# Designing an antibody against a doublecortin domain

The target is the doublecortin domain of human doublecortin domain-containing protein 2: KSVLVYRNGDPFYAGRRVVIHEKKVSSFEVFLKEVTGGVQAPFGAVRNIYTPRTGHRIRKLDQIQSGGNYVAGGQEAFKKLNYL

The starting antibody Fv, numbered sequentially along each chain: VH: EVQLLESGGGLVQPGGSLRLSCAASGFTVSRYFMSWVRQAPGKGLEWVSSINWGGGDTYYADSVKGRFTISRDNSKNTLYLQMNSLRAEDTAVYYCAREPGGRSLRKDDMAVWGQGTTVTVSS VL: QAVLTQPASLSASPGASASLTCTLRSGLSFDGYYVYWYQQKPGSPPQYLLRYHTDSNKQQGSGVPSRFSGSKDASANAGILLISGLQSEDEADYYCMIHIDGRGVFGGGTKLTVL

Backbone model:
Amino acid sequence: KSVLVYRNGDPFYAGRRVVIHEKKVSSFEVFLKEVTGGVQAPFGAVRNIYTPRTGHRIRKLDQIQSGGNYVAGGQEAFKKLNYL
Amino acid sequence: EVQLLESGGGLVQPGGSLRLSCAASGFTVSRYFMSWVRQAPGKGLEWVSSINWGGGDTYYADSVKGRFTISRDNSKNTLYLQMNSLRAEDTAVYYCAREPGGRSLRKDDMAVWGQGTTVTVSS
Amino acid sequence: QAVLTQPASLSASPGASASLTCTLRSGLSFDGYYVYWYQQKPGSPPQYLLRYHTDSNKQQGSGVPSRFSGSKDASANAGILLISGLQSEDEADYYCMIHIDGRGVFGGGTKLTVL
């Protein structure tokens, strides 16, 4: 799978493509670790993944769709912005 | 026609206060990411502060945080910069800028700059 | 420790090309950011030239000639402003800029001289 990931609260971050290798990414926690390394956000570790328009929290790896767009956040609340 | 016009600059003593205004025409300020950028004499550009559309989240350079406050008045379509506890190093031309839109290739999302207003902090 | 580094000056001949670099410090990757370019002539406010993320996600400023173009050099962790067919009016200061977590960051600027 390949997804485009934005940073929560940053309306100018252009997005980072994160590739999910099914053999190496076995859990949602591993996915969060990959996204953390990929986006290198000032808030540090990615703790939450949201949908970009409504901010629905993604909790399971099978909710991630190839070609999808997501917002990575730390501990803070989802900030509704024009991410797309 | 899209325009930004800064005003409120002047001579002020260290420790003093000044309020800059930026009147916008041809677009709605609250729909854009708006910024103040300054340039000290003979120096480069320095971003100072921004205010986001929507909820109006604010952002500040470390050099001004706690002393400057960005705000807007939507009824007047005007951006403000309240500057307190002014220092000699705040001496600069202050520009108001509309930031270009994020992800869209739209003409109406172009960056726009004002002509600037001069702030001099001197004893 | 500067976040964005630009060479202080660059000289090139009329009709030649100039390649202005904007290097992001180690620890951050340029490929996630829009790079914005501004031109400033003496006594005038800055003028927006363009922004660049990818070839499919870029914006040319209004009235900016196509001889101004943006790119990125991943191996150098840098944004590039290319000015081809240099003209005497291109002599100016050039600034790059990015946004990190909503905060603006300018490079120190490059003075381009056309000789």
């Amino acid at each position: 799978k390949s997804v485009l990931v934005y940073r929560n609260g940053d309306p100018f971050y252009a997005g980072r493509r994160v590739v999910i290798h099914e053999k190496k990414v076995s859990s949602f926690e591993v996915f969060l670790k990959e996204v953390t390394g990929g986006v290198q956000a000032p808030f540090g570790a990615v703790r939450n993944i949201y949908t970009p328009r409504t901010g629905h929290r993604i909790r399971k790896l099978d909710q991630i769709q190839s070609g999808g767009n997501y917002v990575a956040g730390g501990q803070e609340a989802f900030k509704k912005l024009n991410y797309l | 026609e899209v325009q930004l016009l800064e005003s409120g600059g002047g001579l002020v003593q260290p420790g003093g206060s000044l309020r800059l205004s930026c009147a916008a025409s041809g677009f709605t300020v609250s729909r854009y990411f708006m910024s103040w950028v300054r340039q000290a004499p003979g120096k480069g550009l320095e971003w100072v502060s921004s205010i986001n559309w929507g909820g109006g989240d604010t952002y500040y350079a470390d050099s001004v945080k706690g002393r400057f406050t960005i705000s807007r008045d939507n009824s007047k379509n005007t951006l403000y910069l309240q500057m307190n506890s002014l220092r000699a190093e705040d001496t600069a031309v202050y520009y108001c800028a509309r930031e270009p839109g994020g992800r869209s290739l739209r003409k109406d999302d172009m960056a726009v700059w004002g002509q600037g207003t001069t702030v001099t902090v001197s004893s | 420790q500067a976040v964005l580094t630009q060479p202080a000056s660059l000289s090139a001949s009329p009709g030649a090309s100039a390649s202005l670099t904007c290097t992001l410090r180690s620890g951050l990757s340029f490929d996630g950011y829009y790079v914005y370019w501004y031109q400033q002539k003496p006594g005038s406010p800055p003028q927006y030239l363009l922004r660049y993320h990818t070839d499919s996600n870029k914006q040319q400023g209004s009235g900016v000639p196509s001889r101004f173009s943006g790119s990125k050099d991943a191996s150098a962790n840098a944004g590039i402003l290319l000015i081809s067919g240099l003209q005497s009016e291109d002599e100016a200061d050039y600034y790059c800029m990015i946004h990190i977590d909503g905060r603006g960051v300018f490079g120190g600027g490059t003075k381009l001289t056309v000789l």

All structures and binding effects here are computed, not measured, so read each as a prediction.

## Design 1

The starting antibody has no reliable pose, so its contacts are unknown. Is the VL D31W+G32M+I100N variant predicted to bind more strongly? No, it appears comparable. Its placement stays uncertain, and the starting antibody remains the current lead.

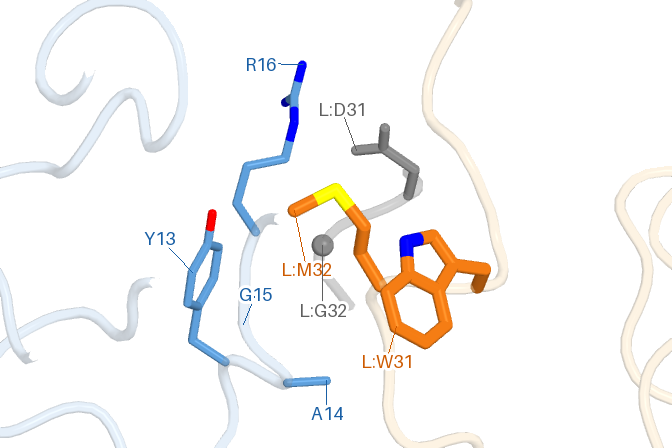
VL D31W+G32M near target Tyr13, Ala14, Gly15 and Arg16, with old side chains gray, new ones orange and target residues blue. The close-ups each come from a single predicted structure, whose polar contacts are dashed; the discussion ignores those that don't recur across predictions.

## Design 2

VL Asp101, in CDR-L3, likewise has no dependable contacts. Suppose VL D101S were present. Would the antibody be a poorer predicted binder? No, a better one, and it becomes the current lead. A pose emerges in which the serine's backbone hydrogen-bonds to target Asp10. Removing a negative charge near that acidic residue may relieve repulsion.

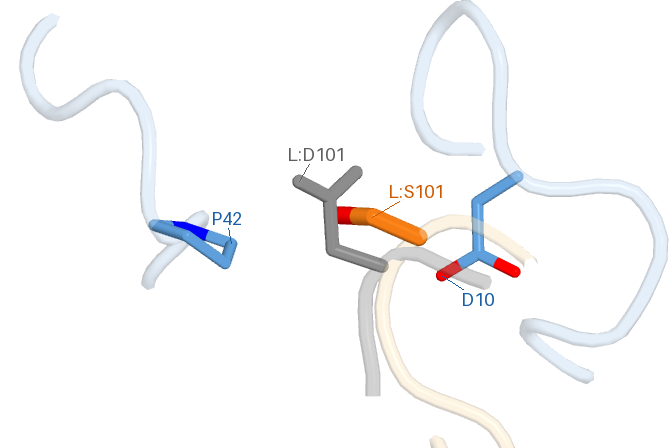
VL D101S with target Asp10 and Pro42.

## Design 3

VH Trp53, in CDR-H2, rests against target Pro11. If VH W53Y were made, would you expect a stronger or weaker binder? Neither; the prediction is comparable, and the tryptophan stays. The tyrosine lies against target Asn82 instead. Other contacts form with target Lys79 and Asn82 while some with Pro11 and Arg16 disappear, so gains and losses may cancel.

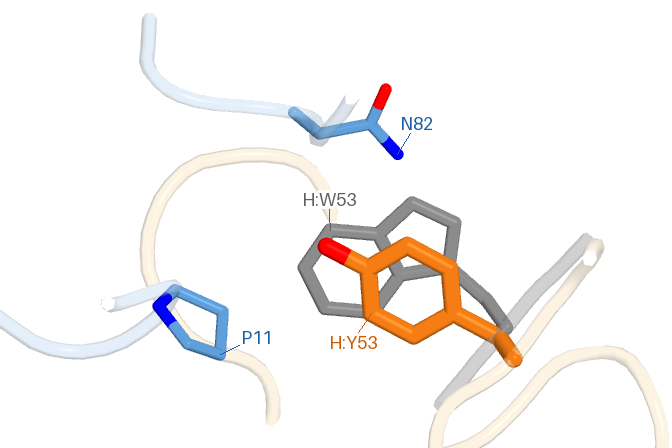
VH W53Y with target Pro11 and Asn82.

## Design 4

VL Ser29, in CDR-L1, only grazes target Gln40. Would VL S29W help or hurt the modelled interaction? It helps, and the edit is kept. The large ring lies against target Arg16 and Gln40 and donates a hydrogen bond to the Gly37 backbone. The loop's backbone also bonds to target Gln40 and Gly15, and VL His53 reaches Gly15 too. Filling this space probably settles the surrounding loop.

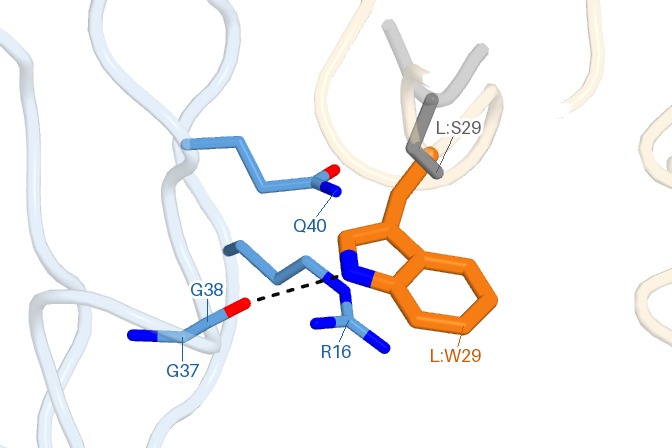
VL S29W with target Arg16, Gly37, Gly38 and Gln40.

## Design 5

VH Arg103, in CDR-H3, touches and hydrogen-bonds to target Tyr6 and Leu84. VL Leu28 brushes target Gln40, beside the newly placed VL Trp29. What happens to predicted binding if we go with VH R103V and VL L28T+W29Q? It gets weaker, and the edits are dropped. No dependable pose remains. Replacing two well-connected side chains is a plausible cause, though the three effects cannot be separated.

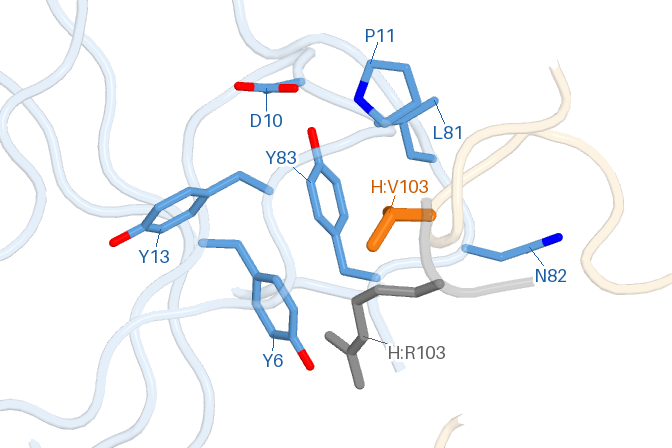
VH R103V near target Tyr6, Tyr13 and Tyr83, with the old binder overlaid on the new pose.

## Design 6

VH Arg103 still holds target Tyr6 and Leu84, and VL Trp29 holds target Arg16, Gly37 and Gln40. Is the variant with VH R103L and VL W29Q predicted to bind more strongly? No, it appears to bind more weakly, and the current lead stands. The pose is again uncertain, even with VL Leu28 intact, which suggests that the arginine, the tryptophan or both matter.

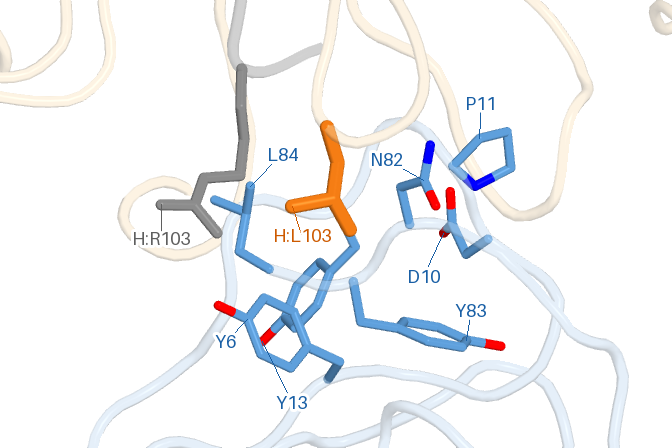
VH R103L near target Tyr6, Tyr83 and Leu84, with the old binder overlaid on the new pose.

## Design 7

VH Asn52 in CDR-H2 and VL Gly102 in CDR-L3 make no lasting contact, while VH Gly102 in CDR-H3 skims target Phe12. Suppose VH N52E+G102P and VL G102V were present. Would the antibody be a poorer predicted binder? No, a far better one, and it becomes the current lead.

VH Glu52 forms a salt bridge with target Lys79. VH Pro102 presses on target Pro11 and Phe12, and VL Val102 on target Asp10 and Phe12. Charge pairing and nonpolar burial apparently outweigh three VL hydrogen bonds lost at target Gly15 and Gln40, although no single edit can take the credit.

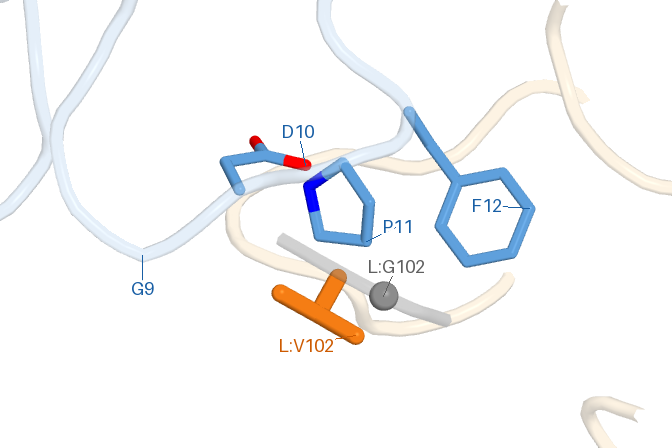
VL G102V with target Gly9, Asp10, Pro11 and Phe12.

## Design 8

VH Glu52 now pairs with target Lys79. If VH E52W were made, would you expect a stronger or weaker binder? Weaker is the prediction, so the glutamate stays. The tryptophan reaches target Pro11 and Leu81, but the salt bridge goes, and VH Trp53 and Pro102 lose their hold on target Pro11. Bulk here seems to displace neighbours without making up for the charge.

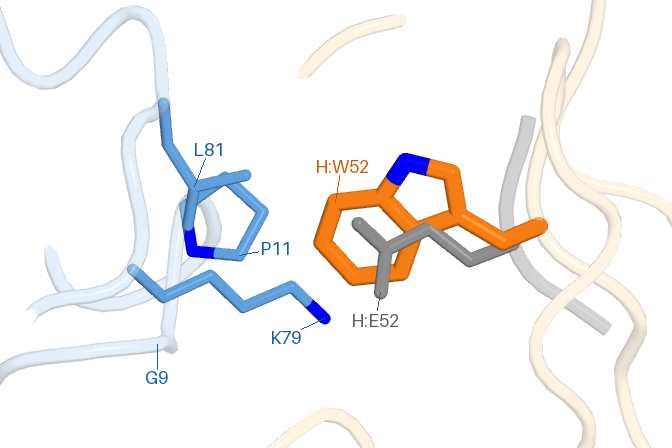
VH E52W with target Pro11, Lys79 and Leu81.

## Design 9

VL Trp29 lies against target Arg16 and Gln40 and bonds to the Gly37 backbone. Would VL W29H help or hurt the modelled interaction? Neither, really, and the edit is not kept. Histidine preserves those contacts and adds hydrogen bonds to target Arg16 and, through its own backbone, Gln40. A smaller ring that also carries an NH donor can apparently do the same job.

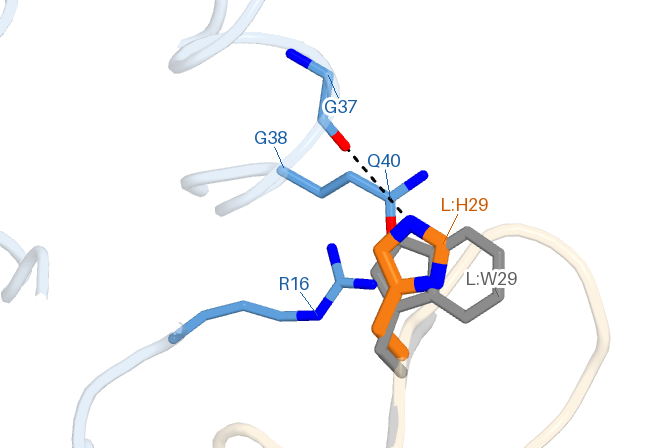
VL W29H with target Arg16, Gly37, Gly38 and Gln40.

## Design 10

VL Trp29 spans target Arg16, Gly37 and Gln40, VL Asp31 forms a salt bridge with that arginine, and VL His99 in CDR-L3 touches target Phe12. What happens to predicted binding with VL W29Y+D31W+H99S? It gets far weaker, and the edits are discarded.

VL Tyr29 retains only target Gln40, VL Trp31 touches target Arg16 without pairing its charge, and VL Ser99 still meets target Phe12. The lost salt bridge and hydrogen bond are likely contributors, in unknown shares.

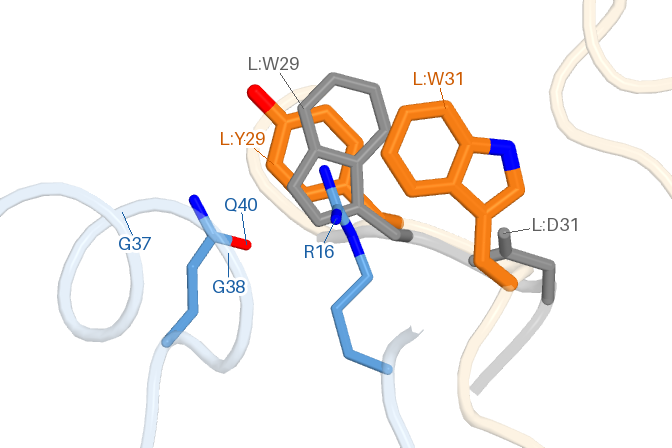
VL W29Y+D31W with target Arg16, Gly37, Gly38 and Gln40.

## Design 11

VL Tyr34, in CDR-L1, contacts target Phe12 and Ala14. Is the VL Y34I variant predicted to bind more strongly? No, it appears comparable, and the tyrosine stays. Isoleucine keeps only the Ala14 contact, while hydrogen bonds appear and some packing is lost elsewhere. The aromatic ring seems dispensable here.

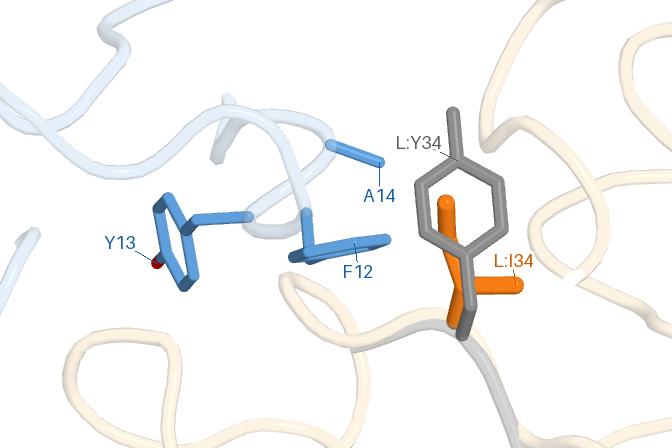
VL Y34I with target Phe12, Tyr13 and Ala14.

## Design 12

In CDR-H3, VH Arg103 now bonds to the backbones of target Tyr13 and Tyr83 and leans on Tyr83 and Leu84. VH Asp108 has no stable target contact. Suppose VH R103K+D108E were present. Would the antibody be a poorer predicted binder? No, a slightly better one, which becomes the current lead.

Both charges are preserved, lysine repeats arginine's contacts, and the glutamate remains unengaged. VH Glu99 gains target Phe12, and VL Gly32 regains a backbone bond with target Gly15. Small loop adjustments from either edit may explain the gain.

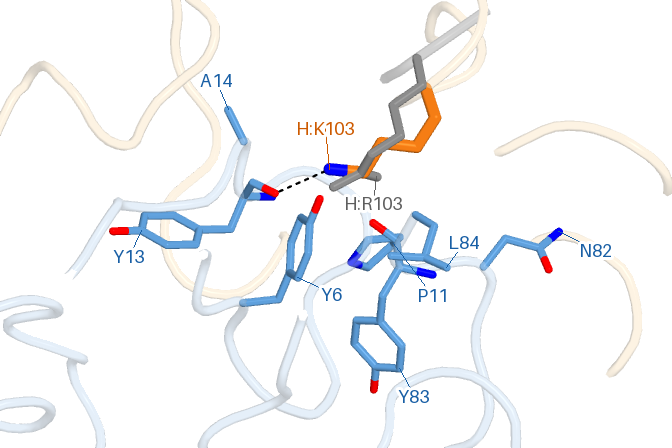
VH R103K with target Tyr13, Tyr83 and Leu84.

## Design 13

VL Asn57, in CDR-L2, has no consistent partner on the target. If VL N57L were made, would you expect a stronger or weaker binder? Neither; the prediction is comparable, and the edit is left out. VH Lys103 picks up target Asn82, but the leucine engages nothing, probably because it sits too far away.

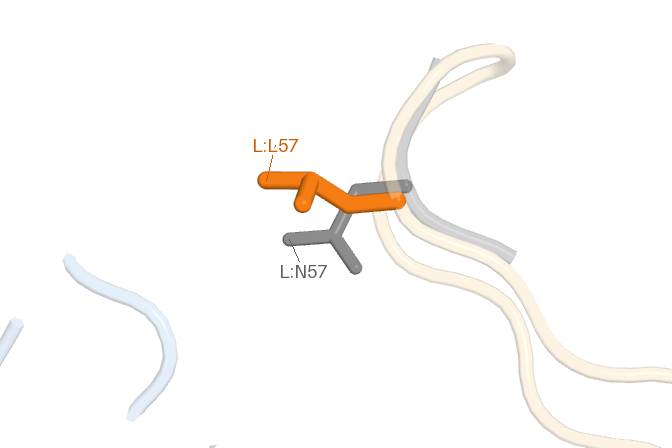
VL N57L, with no target residue close enough to draw.

## Design 14

VH Pro102 covers target Pro11 and Phe12, VH Lys103 bonds to the target backbone at Tyr13 and Tyr83, and VL Trp29 lies on target Arg16 and Gln40. Would VH P102I+K103D with VL W29S help or hurt the modelled interaction? They hurt greatly, and none is kept.

Isoleucine retains proline's partners, but aspartate shifts to target Asn82. Serine hydrogen-bonds to target Arg16 and Gln40 without the ring's packing. An aspartate side chain cannot donate to backbone carbonyls as lysine can, which, with the missing ring, may account for the drop.

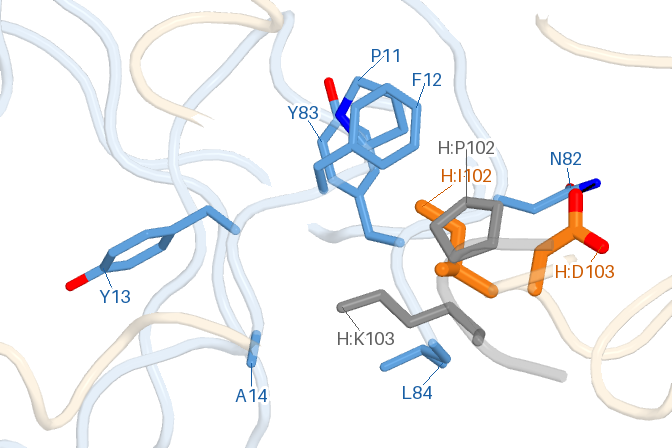
VH P102I+K103D with target Pro11, Phe12, Tyr13, Asn82 and Tyr83.

## Design 15

VH Arg31, in CDR-H1, makes no persistent target contact. What happens to predicted binding if we go with VH R31S? Nothing really; it is roughly unchanged, and the current lead stands. The serine is equally uninvolved, and a few new CDR-L1 contacts with target Gly38 and Gln40 bring no evident benefit.

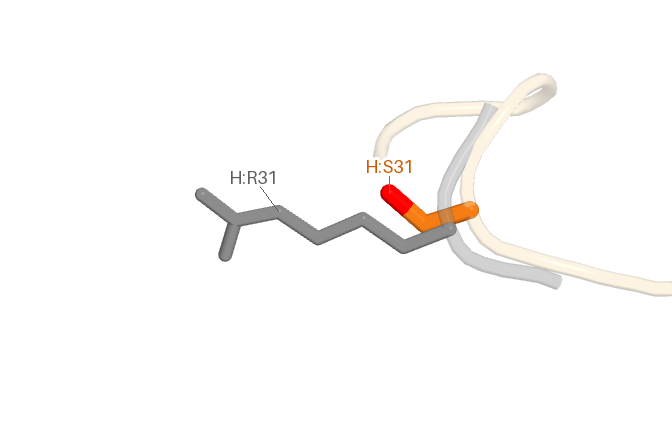
VH R31S, with no target residue near enough to show.

## Design 16

VL Trp29 engages target Arg16, Gly37 and Gln40, while VL Tyr34 touches target Ala14. Is the VL W29S+Y34F variant predicted to bind more strongly? No, it appears to bind more weakly, and it is set aside.

Phenylalanine keeps the Ala14 contact. Serine again bonds to target Arg16 and Gln40 but gives up the packing and the Gly37 bond, and VH Lys103 lets go of target Tyr13. Some contacts form elsewhere, yet seem not to compensate. The missing tryptophan is the likelier cause, though it is not isolated.

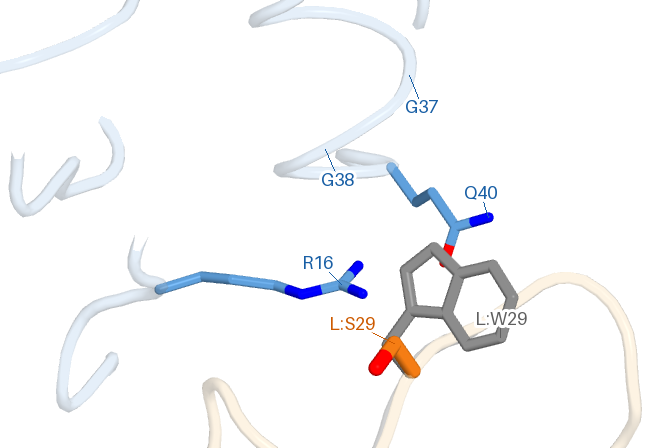
VL W29S with target Arg16, Gly37, Gly38 and Gln40.

## Design 17

Neither VH Arg31 nor VL Asn57 holds on to the target. Suppose VH R31S and VL N57L were present together. Would the antibody be a poorer predicted binder? No, about as good as before, and neither edit is carried forward. Despite a little added packing elsewhere, both new residues stay off the interface, consistent with their separate results.

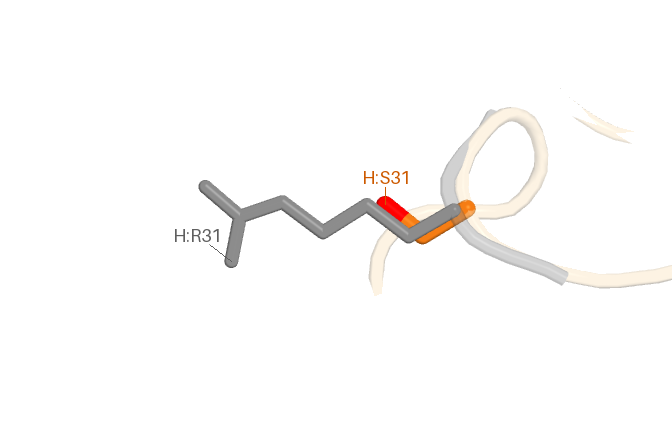
VH R31S, with no target residue within drawing distance.

## Design 18

VH Pro102 sits on target Pro11 and Phe12, VH Lys103 engages target Tyr13, Tyr83 and Leu84, and VL Tyr34 meets target Ala14. If VH P102G+K103R and VL Y34F were made, would you expect a stronger or weaker binder? Weaker, by prediction, so the current lead stays.

Glycine hardly reaches proline's partners, arginine bonds to target Tyr6, Ala14 and Tyr83, and phenylalanine keeps its contact. Two salt bridges also vanish, from VH Asp57 to target Lys79 and from VL Asp31 to target Arg16. Since arginine served well earlier, losing proline's packing and rigidity is a plausible explanation.

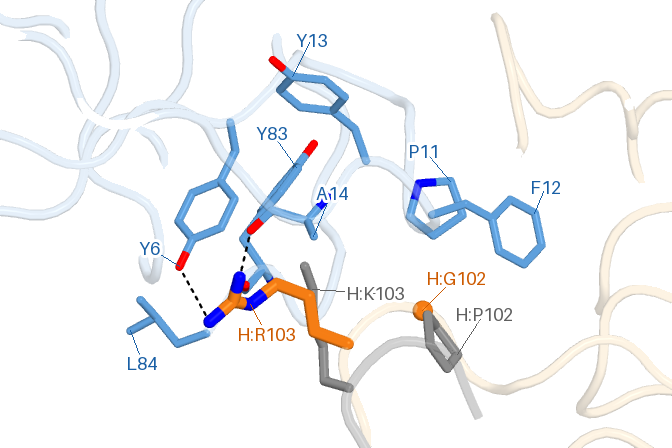
VH P102G+K103R with target Tyr6, Pro11, Phe12, Ala14 and Tyr83.

## What this target wants

The best overall is design 12, predicted to bind far better than the start, with moderate confidence in its interface. It carries VH N52E+G102P+R103K+D108E and VL S29W+D101S+G102V.

Its sequence: VH: EVQLLESGGGLVQPGGSLRLSCAASGFTVSRYFMSWVRQAPGKGLEWVSSIEWGGGDTYYADSVKGRFTISRDNSKNTLYLQMNSLRAEDTAVYYCAREPGPKSLRKEDMAVWGQGTTVTVSS VL: QAVLTQPASLSASPGASASLTCTLRSGLWFDGYYVYWYQQKPGSPPQYLLRYHTDSNKQQGSGVPSRFSGSKDASANAGILLISGLQSEDEADYYCMIHISVRGVFGGGTKLTVL

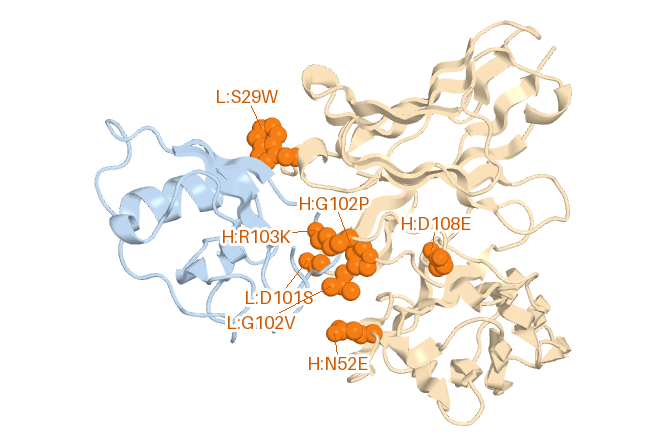
The whole final complex, with the target pale blue, the binder pale orange and side chains that differ from the start as orange spheres.

The predictions favor close packing around target Pro11 and Phe12. Proline at VH 102 and valine at VL 102 supply it, alongside VH Phe33, Trp53 and Glu99 and VL His99. They also favor acidic partners for the target's positive charges: VH Glu52 and Asp57 for Lys79, and VL Asp31 for Arg16. At VL 101, near target Asp10, neutral serine is preferred to aspartate.

At VL 29, the favored side chain is a ring with an NH donor, tryptophan or histidine, that covers target Arg16 and Gln40 and bonds to Gly37. At VH 103, it is a long, positive donor, lysine or arginine, that reaches the target backbone at Tyr13 and Tyr83.

The predictions argue against trading VH Glu52 for a bulky aromatic. With less certainty, because the edits came in groups, they disfavor glycine at VH 102; valine, leucine or aspartate at VH 103; glutamine or tyrosine at VL 29; and losing the acid at VL 31. Serine at VL 29 falls short of tryptophan even as a single difference, while the edits tried at VH 31, VH 53 and VL 57, and isoleucine at VL 34, leave predicted binding about the same.